# Recognition of a bacterial S4 domain protein by a minibinder

The target is a bacterial protein containing an RNA-binding S4 domain.

Target sequence: MEKPRLDKWLWQARLFKTRVLAAREIRAGHVRVNGGRVKPSRSLEQDDLLAIRREGFIQQLRIVDYAARRGPPKEAAMLYEETKATETARLDAAARHKAGTARAPAPAGRPDKRQRRNIRRSLGKG

Its site comprises β-strands, their adjoining loops and one face of a helix. The binder is a helical protein of 80 residues.

Starting binder: PSVDELVSRSYRILQRAAEERRPLTEEERRELVSLFGEIAREKGASRKSIRRLFLTLAAFAGSADENERFADELVDRVFQ

Folding the sequences together gives this model.
Amino acid sequence: MEKPRLDKWLWQARLFKTRVLAAREIRAGHVRVNGGRVKPSRSLEQDDLLAIRREGFIQQLRIVDYAARRGPPKEAAMLYEETKATETARLDAAARHKAGTARAPAPAGRPDKRQRRNIRRSLGKG
Amino acid sequence: PSVDELVSRSYRILQRAAEERRPLTEEERRELVSLFGEIAREKGASRKSIRRLFLTLAAFAGSADENERFADELVDRVFQ
């Protein structure tokens, strides 16, 4: 399988709702690969580390696999491993929102919250 | 501590400095070298992997040039 473009992979992984939005966020510098700014056309390598600026936290994950298609949420979640710290921060942010803040996170371009739950066993940060 | 805990501690140091819009202190730099040394040992990680991890955790903290410079120093210290 060909190494995918970052923008397409992010959409396939359900980390962004559309490929156009993923490309926009990459160009804005809100998605970093191995610590650096990149173009939406960046060819991903297995084990690349991503940092994605979210509302209220930084999502950090490792590329585990490639996909031929944008599959259902469970398949999409298997394309990456997310850090435990990220999972905790995401859950804390969601809990704060649910507990009564009137301001909702900015949902445009955000992945489905189910998609951010990870199957992480360990961090590939080695 | 687990690798997850070591990574979380490293992340918190970097994000706190970023939120406060200040450079890392010398104590924070030493602590990061120590934490990444433990991570490298626990994972059997390579120089390349440790460098990538640090730069990823620091992605939205500080300047790119300073992050690259410290990443090189950190890797040298961890693997000496």

All structures and changes in binding here come from a computational model that judges predicted interfaces; none is measured. Each mutant is built on, and compared with, the best design so far, called the reference.

## Isoleucine in place of Ser8

With isoleucine at binder position 8, the mutant is a better predicted binder. Serine, in helix 1, only grazes the target's Ala85, whereas isoleucine rests against Lys84, Ala85 and Thr88. The larger nonpolar group probably covers this helical surface more fully. The mutant becomes the reference.

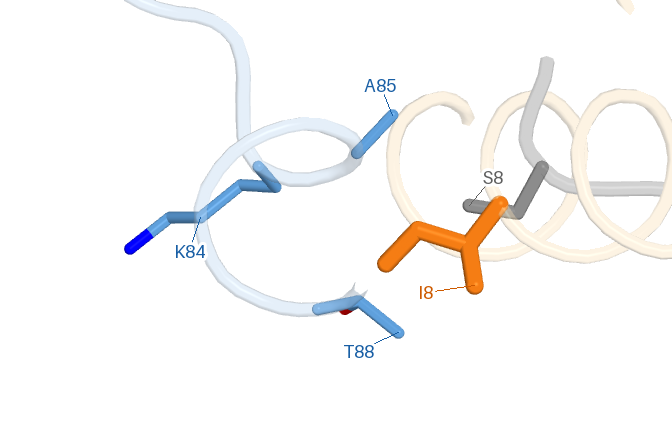
Isoleucine (new, orange) in place of Ser8 (old, gray), with target Lys84, Ala85 and Thr88 in blue. Only one of the repeated predictions is pictured each time, with dashes for its possible hydrogen bonds; only those that persist from model to model count as bonds in the text.

## Lysine in place of Arg52

Lysine at position 52, in helix 3, makes the design more likely to bind, by the model. It keeps arginine's contacts with the target's Asn34 and Leu49 and adds a hydrogen bond to the backbone of Asp47. Elsewhere, binder Ile8 leaves target Thr88, and binder Glu19 loses a salt bridge to target Arg96. Lysine is carried forward.

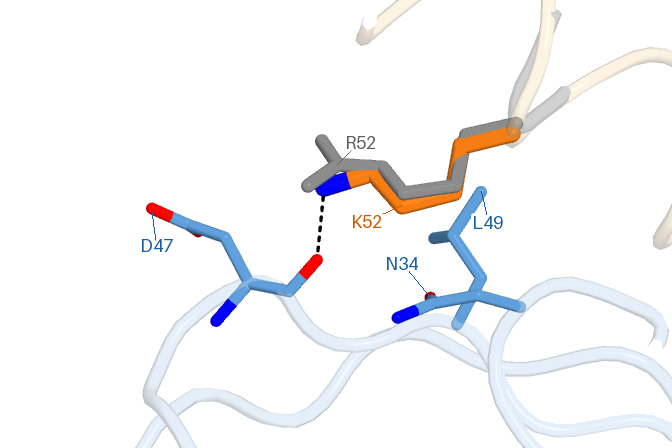
Lysine in place of Arg52, with target Asn34, Asp47 and Leu49.

## Tyrosine in place of Lys52

Tyrosine at the same position leaves predicted binding about level. It retains the target's Asn34 but gives up Leu49 and the bond to Asp47, so that bond alone may not explain lysine's advantage over arginine. Lysine stays.

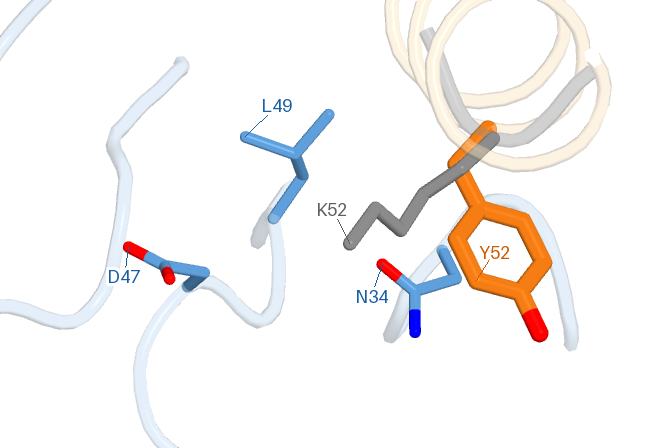
Tyrosine in place of Lys52, with target Asn34, Asp47 and Leu49.

## Asparagine in place of Thr56

The mutant with asparagine at position 56 is a poorer predicted binder. Both residues, in helix 3, meet the target's Leu49, and asparagine also forms a hydrogen bond to the backbone of Leu50. That bond may not repay the cost of placing a polar amide against leucine. Threonine is retained.

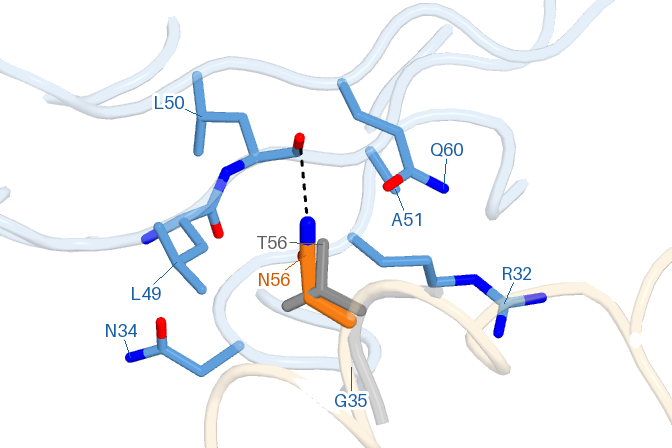
Asparagine in place of Thr56, with target Leu49, Leu50 and Ala51.

## Glutamate in place of Tyr11

By the model, glutamate at position 11 makes the design less likely to bind. Tyrosine reaches from helix 1 to the target's Gln60 and Ala85; glutamate hydrogen-bonds to Gln60 but loses Ala85. The broad ring seems better suited to spanning strand and helix, and it stays.

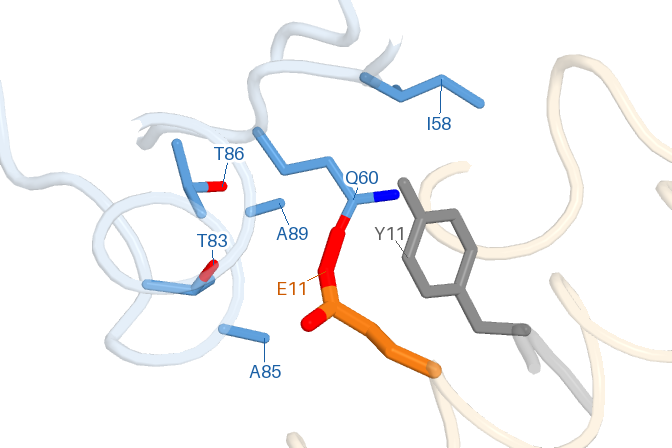
Glutamate in place of Tyr11, with target Ile58, Gln60 and Ala85.

## Glutamate in place of Phe60

Glutamate at position 60 gives a far poorer predicted binder. Phenylalanine, in helix 3, nestles among the target's His30, Arg32, Ala51, Arg53 and Ile58, while the mutant cannot be placed reliably. Despite the arginines, this pocket appears to prefer a nonpolar ring to an opposite charge. The substitution is dropped.

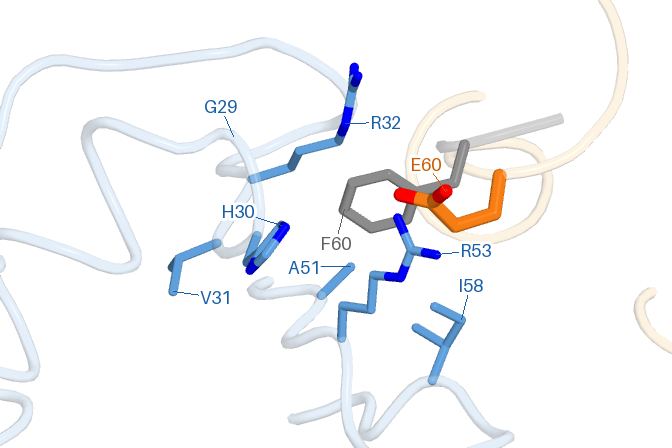
Glutamate in place of Phe60, with target His30, Arg32, Ala51, Arg53 and Ile58.

## Tyrosine in place of Leu55

With tyrosine at position 55, the design is much less likely to bind, by the model. Leucine, in helix 3, only brushes the target's Asn34 and Gly35, and no convincing complex emerges with tyrosine. There may be too little room beside this loop for the ring. Leucine remains.

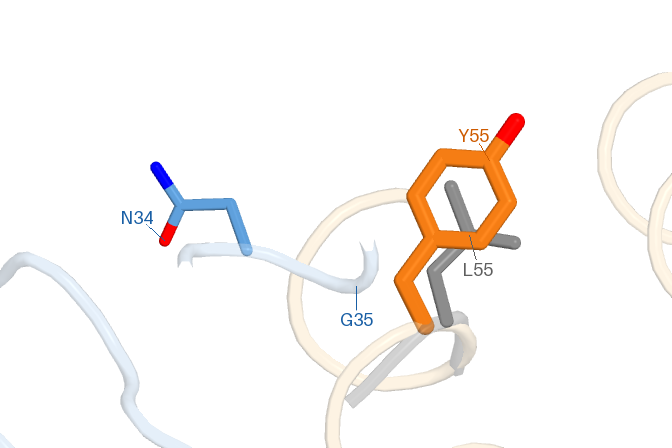
Tyrosine in place of Leu55, overlaid on the reference pose beside target Asn34 and Gly35.

## Glutamine in place of Leu57

Glutamine at position 57 yields a better predicted binder and a new reference. Old and new side chains, in helix 3, both make only marginal contact with the target's Gln60, so local contacts do not explain the gain. The effect may be indirect, since binder Tyr11 now also reaches target Ala89.

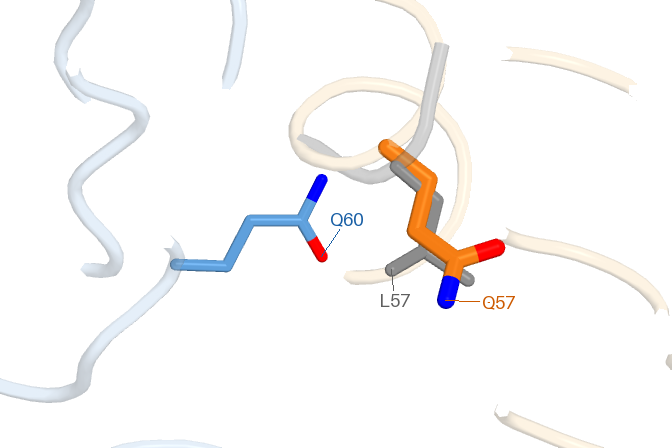
Glutamine in place of Leu57, with target Gln60.

## Isoleucine in place of Tyr11, glutamate in place of Lys43 and Leu55

Together, these substitutions at positions 11, 43 and 55 make a far poorer predicted binder, with no dependable placement. In the reference, Tyr11 hydrogen-bonds to the backbone of target Ile58 and contacts Ile58, Gln60, Ala85 and Ala89. Binder Leu55 skims the target loop, and Lys43, in helix 2, has no lasting contact. Losing tyrosine is a plausible cause, but it is not isolated. None is kept.

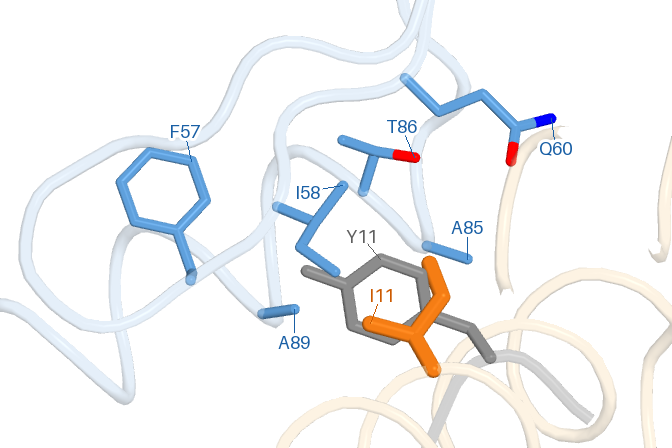
Isoleucine in place of Tyr11, with target Ile58, Gln60, Ala85 and Ala89.

## Glutamate in place of Asp4, isoleucine in place of Ala45, tyrosine in place of Thr56

The mutant altered at positions 4, 45 and 56 is far less likely to bind, by the model. Its Tyr56 extends beyond target Leu49 to Leu50 and Gln60, and bonds to the backbone of Leu61. Its Glu4 has less contact with target Lys84 than aspartate does, and loop position 45 stays clear of the interface.

Elsewhere, binder Gln15 gains target Phe57, but binder Arg21 approaches the like charge of target Arg53. Binder Tyr11 no longer lies against target Ile58, binder Arg12 loses its salt bridge to target Asp92, and binder Lys52 loses its backbone bond. The binder seems to shift, with no single substitution clearly responsible. The reference stands.

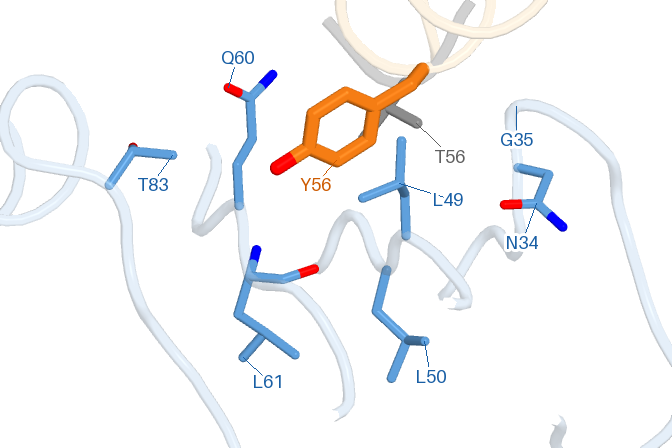
Tyrosine in place of Thr56, with target Leu49, Leu50, Gln60 and Leu61.

## Tryptophan in place of Ala59

Tryptophan at position 59 produces a much poorer predicted binder. Alanine, in helix 3, sits against the target's Arg32 and hydrogen-bonds to it through its own backbone. The mutant has no trustworthy pose, probably because the indole prevents so close an approach. Alanine stays.

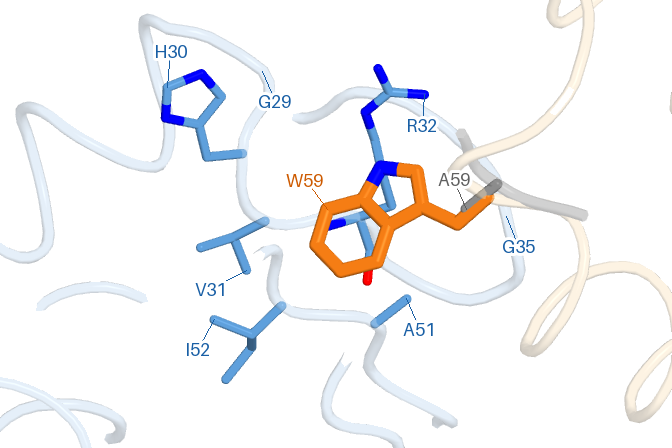
Tryptophan in place of Ala59, overlaid on the reference pose near target Arg32 and Gly35.

## Phenylalanine in place of Lys52, threonine in place of Leu53, tyrosine in place of Phe60

Changing positions 52, 53 and 60 in this way leaves the design far less likely to bind, by the model, and without a credible complex. It removes lysine's bond to target Asp47, alters a light contact with Leu49 and adds a hydroxyl to the ring that occupies the pocket. Burying that hydroxyl could be costly, but the effects cannot be separated. All are discarded.

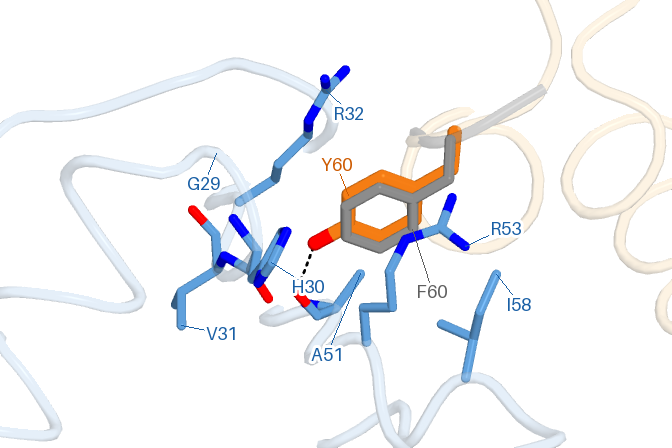
Tyrosine in place of Phe60, with target His30, Arg32, Ala51, Arg53 and Ile58.

## Glutamine in place of Leu53, methionine in place of Thr56, glutamate in place of Ala64

This combination at positions 53, 56 and 64 is a better predicted binder. Methionine keeps the target's Leu49 and adds Ala51 and Gln60, as a flexible nonpolar chain lying across the strands might. Glutamine, like leucine, scarcely meets Leu49. Glutamate, in helix 4, reaches target Gly36, where alanine has no steady contact. The credit cannot be divided on this evidence, and all three enter the reference.

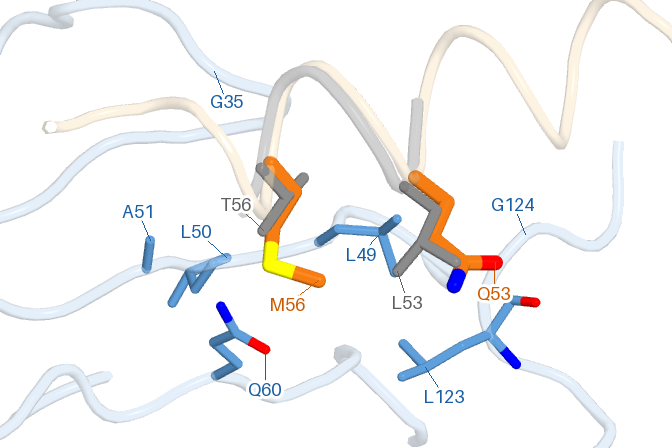
Methionine in place of Thr56 and glutamine in place of Leu53, with target Leu49, Ala51 and Gln60.

## Glutamate in place of Gln15

Predicted binding is essentially unchanged by glutamate at position 15. Both side chains, in helix 1, graze the target's Gly56 and Phe57; glutamate also brushes Ile58, while binder Met56 loses target Ala51. This peripheral position seems to tolerate the charge. Glutamine is retained.

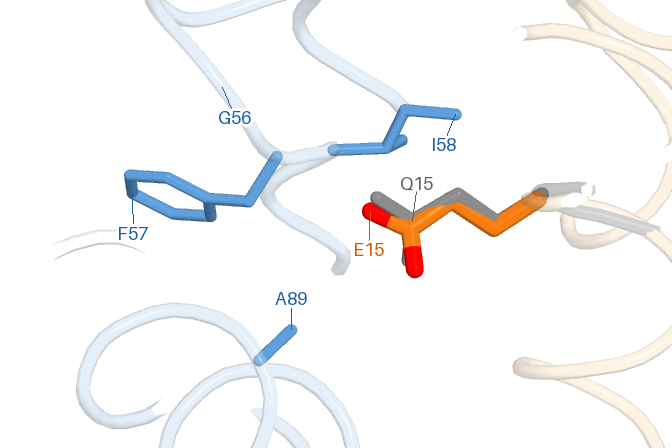
Glutamate in place of Gln15, with target Gly56, Phe57 and Ile58.

## Glutamate in place of Gln53, phenylalanine in place of Met56, tryptophan in place of Phe60

With these substitutions at positions 53, 56 and 60, the mutant is a far poorer predicted binder. Tryptophan keeps the pocket contacts and bonds to the backbone of target Gly29, phenylalanine adds Leu50, and glutamate stays marginal to Leu49. Binder Gln15 gains target Phe57, and the backbone of binder Ala18 bonds to target Arg53.

However, binder Arg21 also nears that arginine, binder Ile8 leaves target Lys84, and binder Lys52 and Ala59 lose their hydrogen bonds. The larger rings may push the binder out of position, though neither is tested alone. The reference is unchanged.

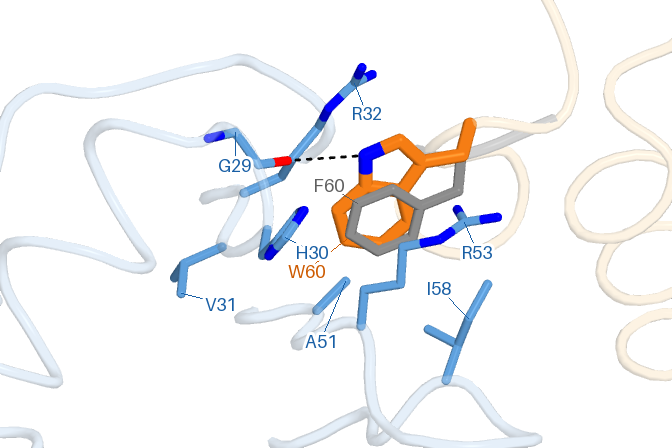
Tryptophan in place of Phe60, with target Gly29, His30, Arg32 and Arg53.

## Alanine in place of Glu64

Restoring alanine at position 64 makes the design about as likely to bind, by the model. The contact with target Gly36 disappears, suggesting that the earlier combined gain owes more to binder Met56, Gln53 or both. Glutamate stays.

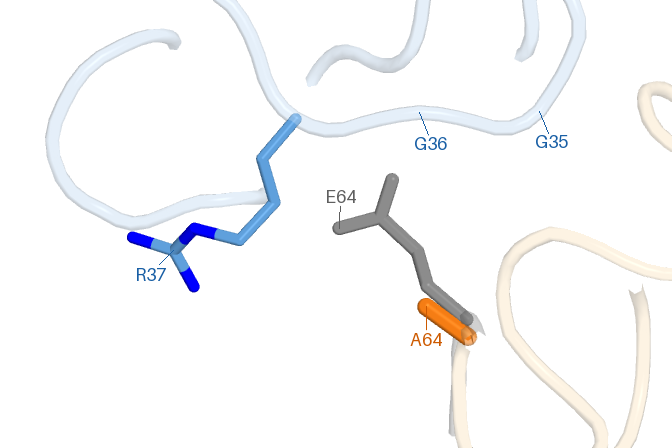
Alanine in place of Glu64, with target Gly35, Gly36 and Arg37.

## Glutamate in place of Met56

Glutamate at position 56 is predicted to make a far poorer binder. It meets the same target residues, Leu49, Ala51 and Gln60, while binder Glu64 loses target Gly36. With the local partners unchanged, the likely cost is stripping water from a carboxylate on a largely nonpolar patch. Methionine remains.

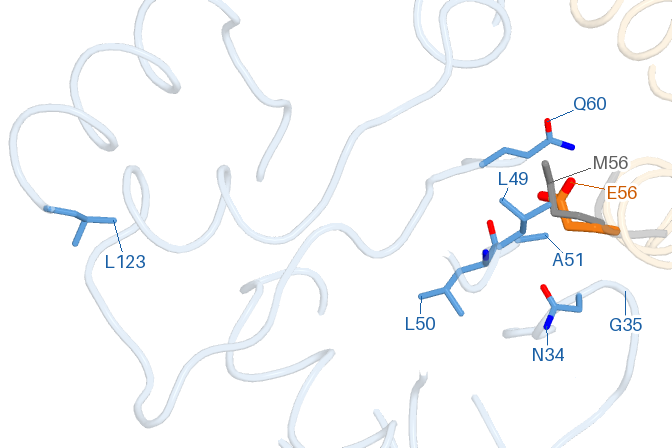
Glutamate in place of Met56, with target Leu49, Ala51 and Gln60.

## What the target asks of a binder

The best design carries Ile8, Lys52, Gln53, Met56, Gln57 and Glu64. It is a far better predicted binder than the starting design, with a confidently modelled interface.

Final binder: PSVDELVIRSYRILQRAAEERRPLTEEERRELVSLFGEIAREKGASRKSIRKQFLMQAAFAGSEDENERFADELVDRVFQ

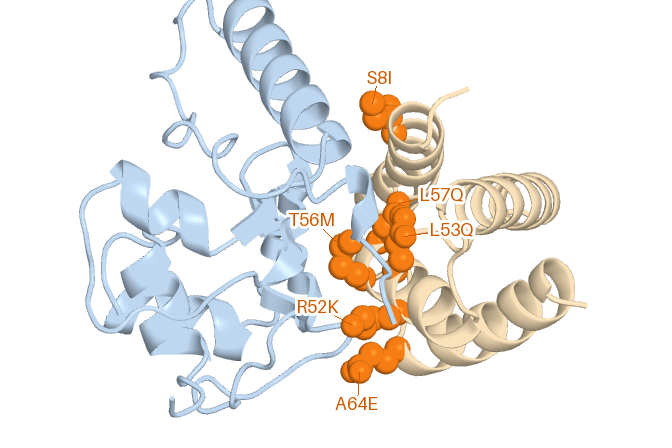
The final complex, with the target pale blue, the binder pale orange and the substituted side chains as orange spheres.

On helix 3, the predictions favor phenylalanine at position 60, in the pocket around target Ala51 and Ile58, and a small residue at 59 against target Arg32. They favor a flexible nonpolar chain at 56, lysine over arginine at 52, where tyrosine does about as well as lysine, and glutamine over leucine at 57. On helix 1, they favor isoleucine at 8 against the target helix and tyrosine at 11 spanning helix and strand. Positions 15 and 64 appear more permissive.

They disfavor glutamate at binder positions 11, 56 and 60, asparagine at 56, and bulky rings at 55 and 59. Rings at 56 and larger rings at 60 are also suspect, though seen only in combinations. An added hydrogen bond seems a poor exchange for well-fitted nonpolar contact at this site.